Client: The binder covers a helical surface on the BAR domain of Xenopus tropicalis sorting nexin-33, where nonpolar side chains lie among charged and polar ones.

The target is: LQDVEERVDVFKAFSKKMDENVLQLSSVVSELARKHLGGFRKEFQRLGAALQGLSHSFQLDPPYSSEPLVGAISHTGRTYEAVGEMFAEQPKNDQFRFLDTLSLYQGLLSNFPDIIHLQKGAFAKVKESQRMSDEGRMEQDEADGIRKRCRVVGFALQAEINHFHQRRLQDFKQAIQHYLKEQILFYRRVSQELEKTLHMYDDL

The starting minibinder, 75 residues long, is: MSIEEKLKKLSDEQLLELFAYLAKYAGGVFFKHIKEVPFGDEDEKEKLIKIAAKRIVQLSKTNPDFNIEEFFKKV

In silico complex, binder last:
């Protein structure tokens, strides 16, 4: 009983710390998603618009027109506007899905305080029933029943802990792998659009 | 009526049937073990009801195959 109670206290400390870190990670990922939807999108749109303005100004002195260059710079402006939109669309492919996993784990971690409280209450009842039985104030069969219930509550809690750890290892592996894969695909798409745009300058 | 209030109306036999039902789901492994023992005192029974009610809400939100109303039709 003492060793079981100590193991429960170790898990309680782990679960509290993990809950704090899951909450912090959720906050950071949420802020990153917000920057994609707003700040990054807006800055790329501003860059695109500025390039379009430069391209337009090149047309205002016809004897020195550089029509191929005007076209290339205008296209570069549109590329950065599209990149801005790609940033705004990306959270639904990666950050929001990661946030769903974090939200799931906040829920799962919230299950343990009540079950641990039940286990600690069961330990206390065993200790009291042992004292009462030793004093002849409780029937042996009643004390044996209290001990049996405590053991079963302990097995149930340990099964829940084991299931949590097995699920945790798989779920966080899958969530981070998916996030990284979507990030790789995202940056490849951005790189491809920039490369296409770069090559428009080759024929000038 | 809240799920907890509905569970408080169940007999001990019906609560054990609920625990067996919940044990069928991956999120119900706790109930697989707890259903093997008669309830302790009324305080322990009340705690078990609170644990079960919370788990039902979580399963309803996360498992499309879980439908607690199928269990309640039998009561």
């Amino acid at each position: 009983l003492q060793d079981v109670e100590e193991r429960v206290d170790v898990f309680k400390a782990f679960s509290k710390k993990m809950d704090e870190n899951v909450l912090q990670l959720s906050s950071v990922v949420s802020e990153l998603a917000r920057k994609h939807l707003g700040g990054f999108r807006k800055e790329f749109q501003r860059l695109g618009a500025a390039l379009q303005g430069l391209s337009h100004s090149f047309q205002l002195d016809p004897p020195y027109s550089s029509e191929p260059l005007v076209g290339a710079i205008s296209h570069t402006g549109r590329t950065y506007e599209a990149v801005g939109e790609m940033f705004a669309e990306q959270p639904k492919n990666d950050q929001f899905r990661f946030l769903d996993t974090l939200s799931l784990y906040q829920g799962l971690l919230s299950n343990f305080p009540d079950i641990i409280h039940l286990q600690k209450g069961a330990f206390a009842k065993v200790k009291e029933s042992q004292r009462m039985s030793d004093e002849g104030r409780m029937e042996q069969d009643e004390a044996d029943g209290i001990r049996k219930r405590c053991r079963v509550v302990g097995f149930a809690l340990q099964a829940e802990i084991n299931h949590f750890h097995q699920r945790r290892l798989q779920d966080f592996k899958q969530a981070i792998q998916h996030y990284l894969k979507e990030q790789i695909l995202f940056y490849r798409r951005v790189s491809q659009e920039l490369e296409k745009t770069l090559h428009m300058y080759d024929d000038l | 009526m809240s799920i907890e209030e509905k569970l408080k109306k169940l007999s001990d036999e019906q609560l054990l049937e609920l625990f067996a039902y919940l044990a069928k789901y991956a999120g119900g492994v706790f109930f697989k073990h707890i259903k093997e023992v008669p309830f302790g005192d009324e305080d322990e029974k009340e705690k078990l009801i609170k644990i079960a009610a919370k788990r039902i809400v979580q399963l309803s939100k996360t498992n499309p195959d879980f439908n607690i109303e199928e269990f309640f039709k039998k009561v």

Consultant: The structures and binding effects, however plausible, are computed rather than measured. The binder meets this surface with helix 3, helix 4 and the loop between them. Residues numbered above 100 are always the target's, and every edit is on the binder.

Client: Loop residue Pro38 only grazes Arg149. After Pro38→Ile, does binding go down?

Consultant: Yes, predicted binding drops sharply, and no reliable bound arrangement emerges. So faint a contact does not explain that; proline's rigid ring may hold the loop in shape.

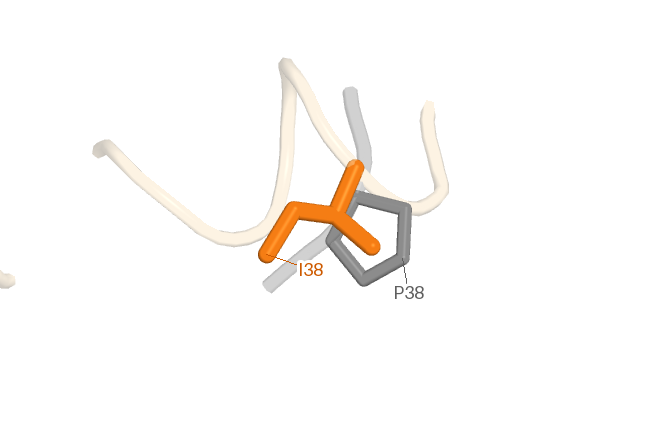
Pro38→Ile on the earlier pose, with the old side chain gray and the new one orange; target residues, blue in other close-ups, are too distant to appear. The close-ups each come from a single predicted structure, whose polar contacts are dashed; only those that persist from model to model count as bonds in the text.

Client: Val29 rests on Ala159, Glu160 and His163, and Phe30 on Ile115, Ala156 and Glu160. Gly40 brushes Arg149, while Glu44 touches Leu118 and forms salt bridges with Lys125 and Arg149. What is expected of Val29→Phe/Phe30→Glu/Gly40→Ser/Glu44→Val?

Consultant: Probably much weaker binding, with the binder's placement left uncertain. Putting a negative charge beside Glu160 and removing the salt bridges could both hurt, but no edit can be singled out.

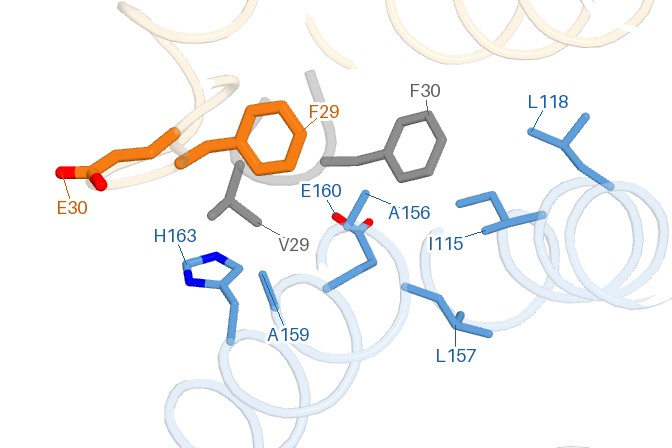
Val29→Phe/Phe30→Glu on the earlier pose, near target Ile115, Ala156, Glu160 and His163.

Client: Ile34, in helix 3, lies against Val153. Tell me if Ile34→Lys compromises binding.

Consultant: Yes, severely, in a prediction that finds no convincing complex. Lysine likely brings a charge into a spot suited to hydrocarbon.

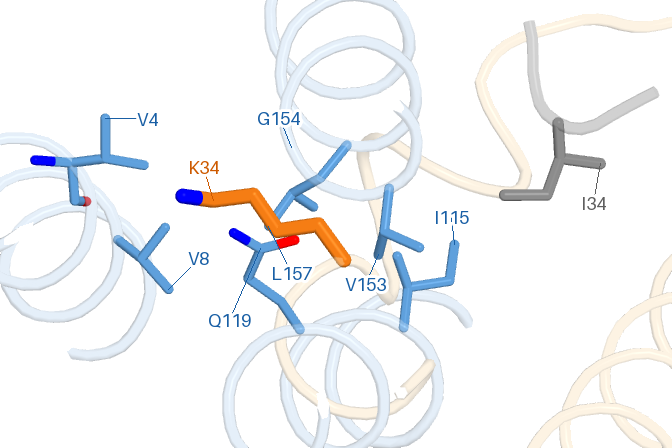
Ile34→Lys on the earlier pose, near target Ile115, Val153 and Leu157.

Client: Arg55, in helix 4, forms a salt bridge with Glu160; Phe30, Gly40 and Glu44 sit as before. Does binding fall after Phe30→Asn/Gly40→Ser/Glu44→Val/Arg55→Tyr?

Consultant: Yes, it is predicted to fall steeply, with no dependable pose. This mutant gives up an aromatic ring and charge pairs together, so the cause is unresolved.

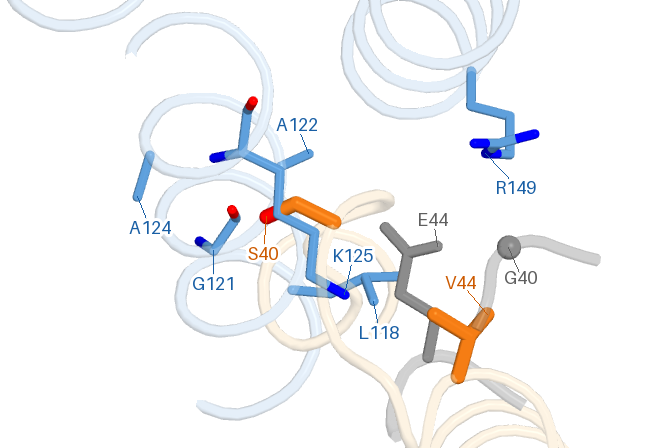
Glu44→Val/Gly40→Ser on the earlier pose, near target Leu118, Lys125 and Arg149.

Client: Phe39, in the loop, hardly reaches Arg149. What should I expect from Phe39→Arg?

Consultant: Greatly diminished predicted binding, and no clear docking. Arginine might repel Arg149, or the ring might support the loop; the contacts cannot tell us.

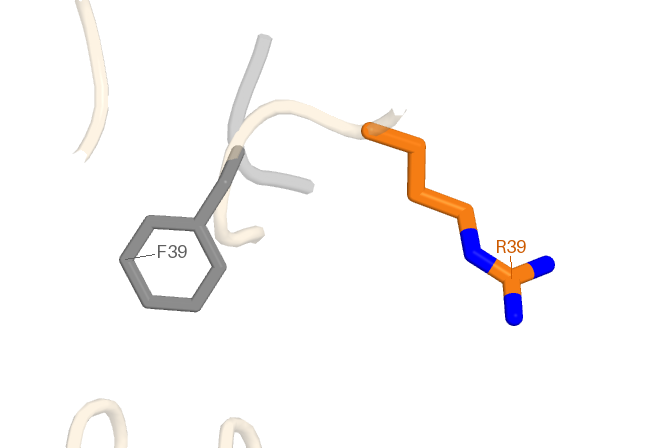
Phe39→Arg on the earlier pose, with no target residue near enough to draw.

Client: In helix 4, Lys47 leans on His117 and Leu118, Leu48 meets Leu118, and Lys54 hydrogen-bonds to the Ser110 backbone. Phe30 still covers Ile115 and Ala156. Is binding compromised by Phe30→Leu/Lys47→Tyr/Leu48→Gln/Lys54→Arg?

Consultant: Yes, modelled binding suffers badly, and the pose is unreliable. Nonpolar packing may be disturbed on both helices at once.

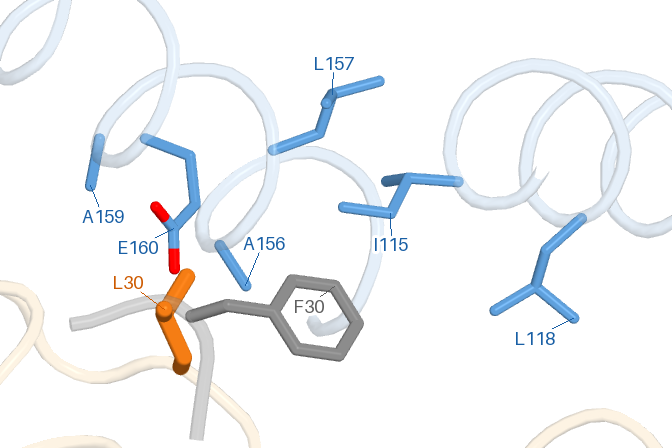
Phe30→Leu near target Ile115, Ala156 and Glu160.

Client: Ile51, in helix 4, sits against Asp114 and Ile115. Does Ile51→Ala lower binding?

Consultant: Yes, computed binding is far lower, without a trustworthy pose. A methyl group is probably too short to fill the space beside Ile115.

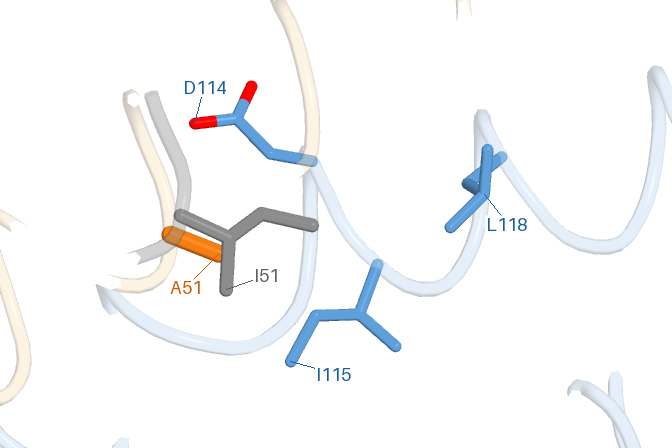
Ile51→Ala near target Asp114, Ile115 and Leu118.

Client: What is the expected outcome of Lys47→Tyr alone, at the contact with His117 and Leu118?

Consultant: Probably a large loss of binding, and no well-defined complex forms in the prediction. A broad, rigid ring may fit poorly where a slender, flexible chain lies.

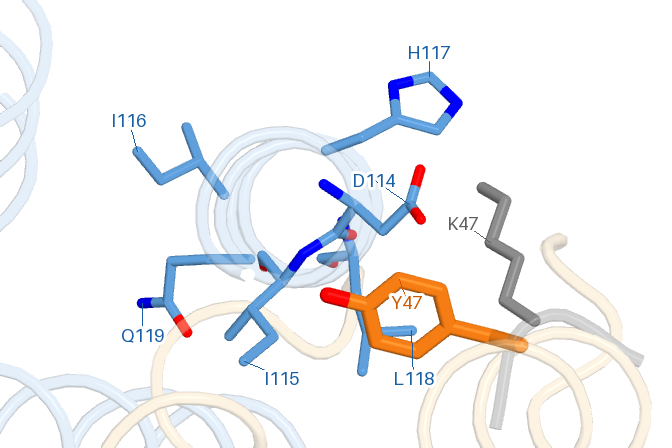
Lys47→Tyr on the earlier pose, near target Asp114, His117 and Leu118.

Client: Tell me if Phe30→Ile, replacing the ring against Ile115, Ala156 and Glu160, compromises binding.

Consultant: Yes, predicted binding is much weaker. Isoleucine still touches Ile115 and makes a backbone hydrogen bond to Glu160, but the packing against Ala156 and Glu160 is gone. Being nonpolar seems insufficient without the ring's reach.

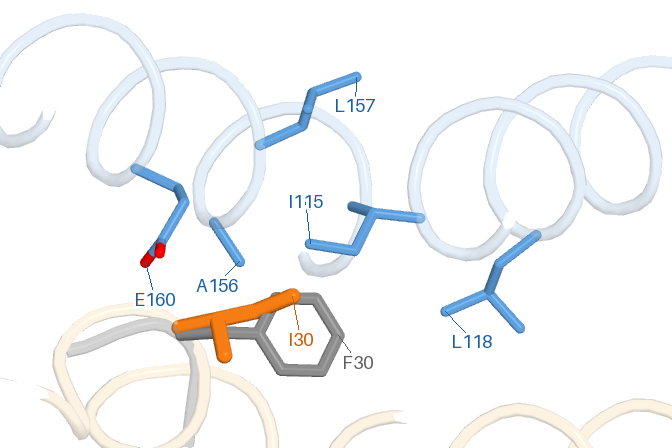
Phe30→Ile near target Ile115, Ala156 and Glu160.

Client: His33, in helix 3, lies on Phe155 and Ala156. After His33→Ile, does binding go down?

Consultant: No, it is predicted to go up instead, and this mutant replaces the start as the running best. Isoleucine keeps the same partners and probably suits their nonpolar surface better than a polar imidazole does. Elsewhere, binder Asp43 gains a salt bridge with Lys125, while Ala26 loses its backbone hydrogen bond to His163.

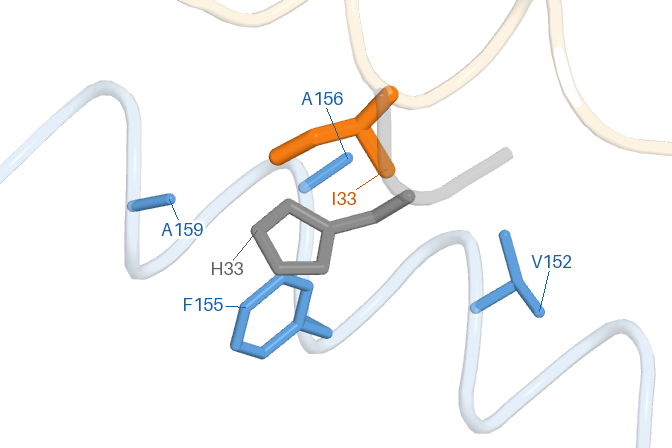
His33→Ile near target Val152, Phe155 and Ala156.

Client: Now Ile33 covers Phe155 and Ala156, Gly40 skims Arg149, Lys54 pairs with Asp114, and Gln58 rests on Gly107. What is expected of Ile33→Ala/Gly40→Tyr/Lys54→Gln/Gln58→Asn?

Consultant: Probably far weaker binding than the running best, with no credible placement. Less nonpolar bulk and a lost charge pair are plausible causes, though the edits are not separated.

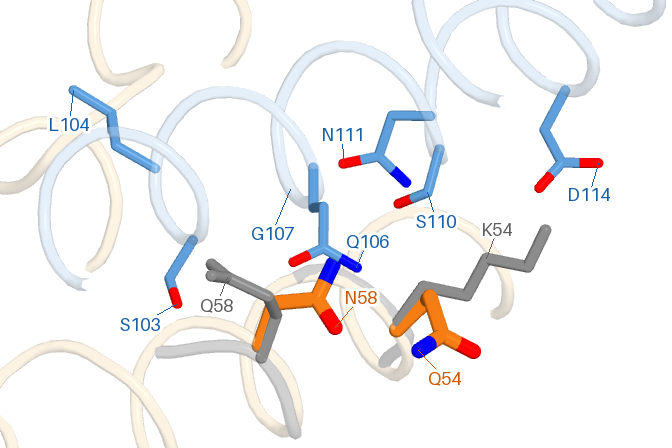
Gln58→Asn/Lys54→Gln on the earlier pose, near target Gly107, Ser110 and Asp114.

Client: Ala23 in helix 2 and Ala26 in the following loop have no lasting target contact. Val29 touches Ala159 and makes a backbone hydrogen bond to Glu160; Lys47 meets His117 and Leu118. Does Ala23→Gly/Ala26→Gly/Val29→Thr/Lys47→Gln compromise binding?

Consultant: It doesn't; it strengthens predicted binding, and all these edits join Ile33 in the running best. Gly23 still has no steady contact, and Gly26 just brushes Leu108. Thr29 keeps valine's contacts and adds packing against Glu160, while Gln47 retains only Leu118. Along helix 4, Lys54 settles against Ser110, Arg55 against Asn111 and Thr62 against Leu104, as Lys50 eases off Asp114. The binder may sit more snugly overall, but no single edit earns the credit.

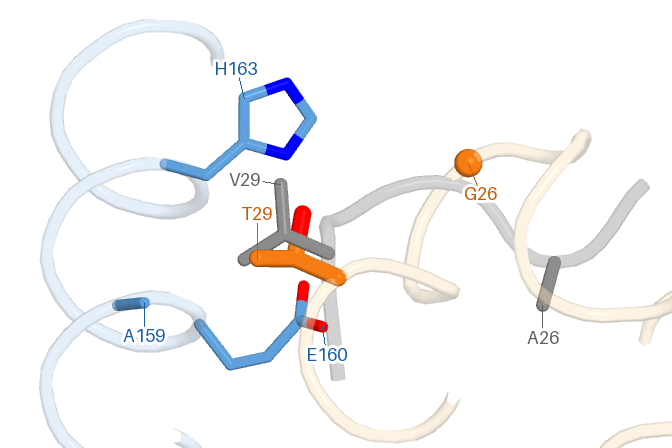
Val29→Thr/Ala26→Gly near target Ala159, Glu160 and His163.

Client: With Arg55 now against Asn111, does binding drop after Arg55→Glu?

Consultant: Yes, modelled binding drops a long way. Glu55 hydrogen-bonds to Asn111, and new hydrogen bonds link Gly27 to His163 and Thr29 to the Glu160 backbone. However, Thr29 loses its packing against Ala159 and Glu160, and Ile51 its backbone bond to Asn111. A negative charge may be unwelcome on a surface that already carries Asp114 and Glu160.

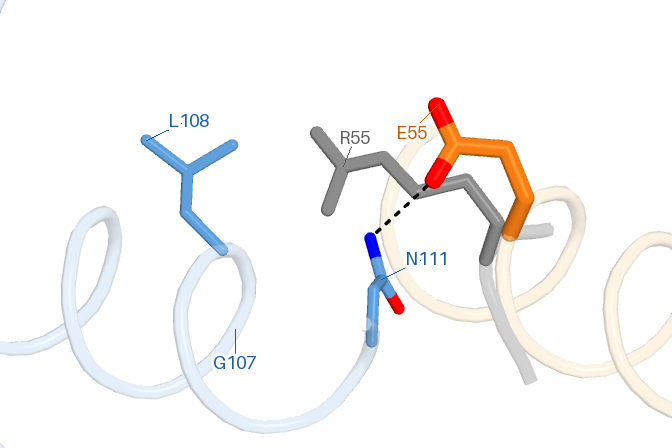
Arg55→Glu near target Gly107, Leu108 and Asn111.

Client: Phe30 spans Ile115, Ala156 and Glu160; Glu44 pairs with Lys125 and Arg149 and, like Leu48, touches Leu118; Lys50 grazes Asp114. What is the outlook for Phe30→Met/Glu44→Ser/Leu48→Ala/Lys50→Tyr?

Consultant: Binding is expected to weaken greatly, and the bound geometry is doubtful. Lost salt bridges and thinner nonpolar packing could each contribute.

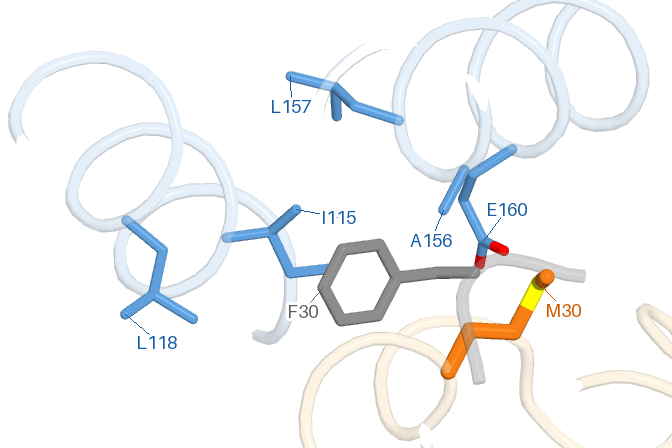
Phe30→Met near target Ile115, Ala156 and Glu160.

Client: Ile51 contacts Asp114, Ile115 and Leu118, with a backbone hydrogen bond to Asn111. Tell me if Ile51→Leu compromises binding.

Consultant: No, predicted binding is about the same, and the running best keeps Ile51. Leucine lies against Asn111, Asp114 and Ile115. Phe30 reaches Leu118, and Gln58 hydrogen-bonds to Asn111 and the Gly107 backbone, but Glu44 loses its Leu118 contact and Lys125 salt bridge, and Arg55 slips off Asn111. Similar nonpolar bulk apparently serves where alanine does not.

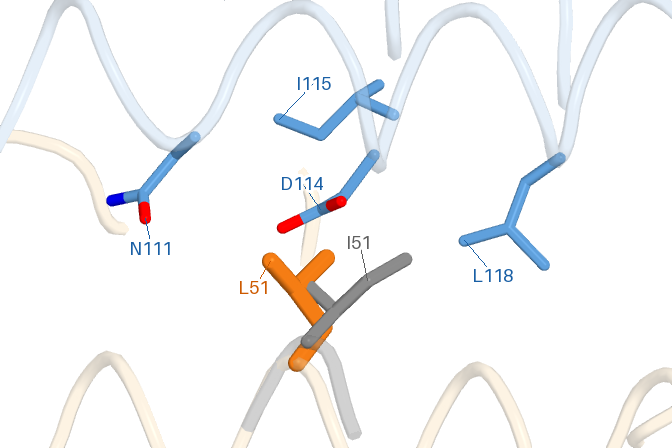
Ile51→Leu near target Asn111, Asp114, Ile115 and Leu118.

Client: Does binding go down after Phe30→Asn alone, where the ring meets Ile115, Ala156 and Glu160?

Consultant: Yes, computed binding falls heavily, leaving no secure pose. A small polar amide probably cannot cover that patch.

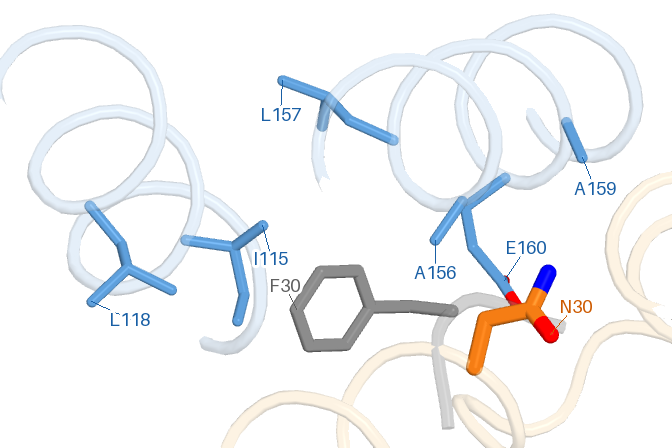
Phe30→Asn near target Ile115, Ala156 and Glu160.

Client: Which design comes out best overall?

Consultant: The one carrying Ala23→Gly/Ala26→Gly/Val29→Thr/His33→Ile/Lys47→Gln. It is predicted to bind far better than the start, with a confidently modelled interface.

Its sequence is: MSIEEKLKKLSDEQLLELFAYLGKYGGGTFFKIIKEVPFGDEDEKEQLIKIAAKRIVQLSKTNPDFNIEEFFKKV

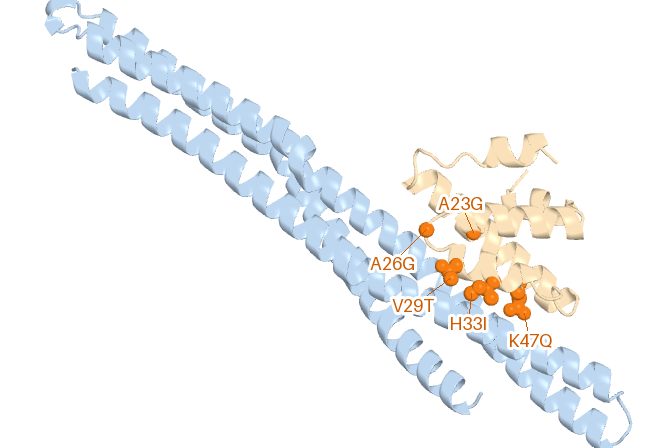
The final complex, with the target pale blue, the binder pale orange and side chains that differ from the start as orange spheres.

Client: What does this target want from a binder?

Consultant: The predictions favor a nonpolar core with well-matched shapes. On helix 3, that means a phenylalanine ring at 30 over Ile115 and Ala156, and aliphatic side chains at 33 against Phe155 and Ala156 and at 34 against Val153. On helix 4, it means isoleucine or leucine at 51 beside Ile115.

Around that core, the favored design puts Leu48 and a flexible Gln47 on Leu118, Thr29 on Ala159 and Glu160, acidic Asp41 and Glu44 at the basic patch of Lys125 and Arg149, and Lys54 opposite Asp114. These choices rest on modelled contacts and combined edits, so they are less certain.

The predictions disfavor replacing the ring at 30 with something smaller or polar, and they count against lysine at 34, tyrosine at 47, alanine at 51 and glutamate at 55. They also favor keeping Pro38 and Phe39, whose backbones hydrogen-bond to Arg149 in the final design: a side chain can matter even when it scarcely meets the target.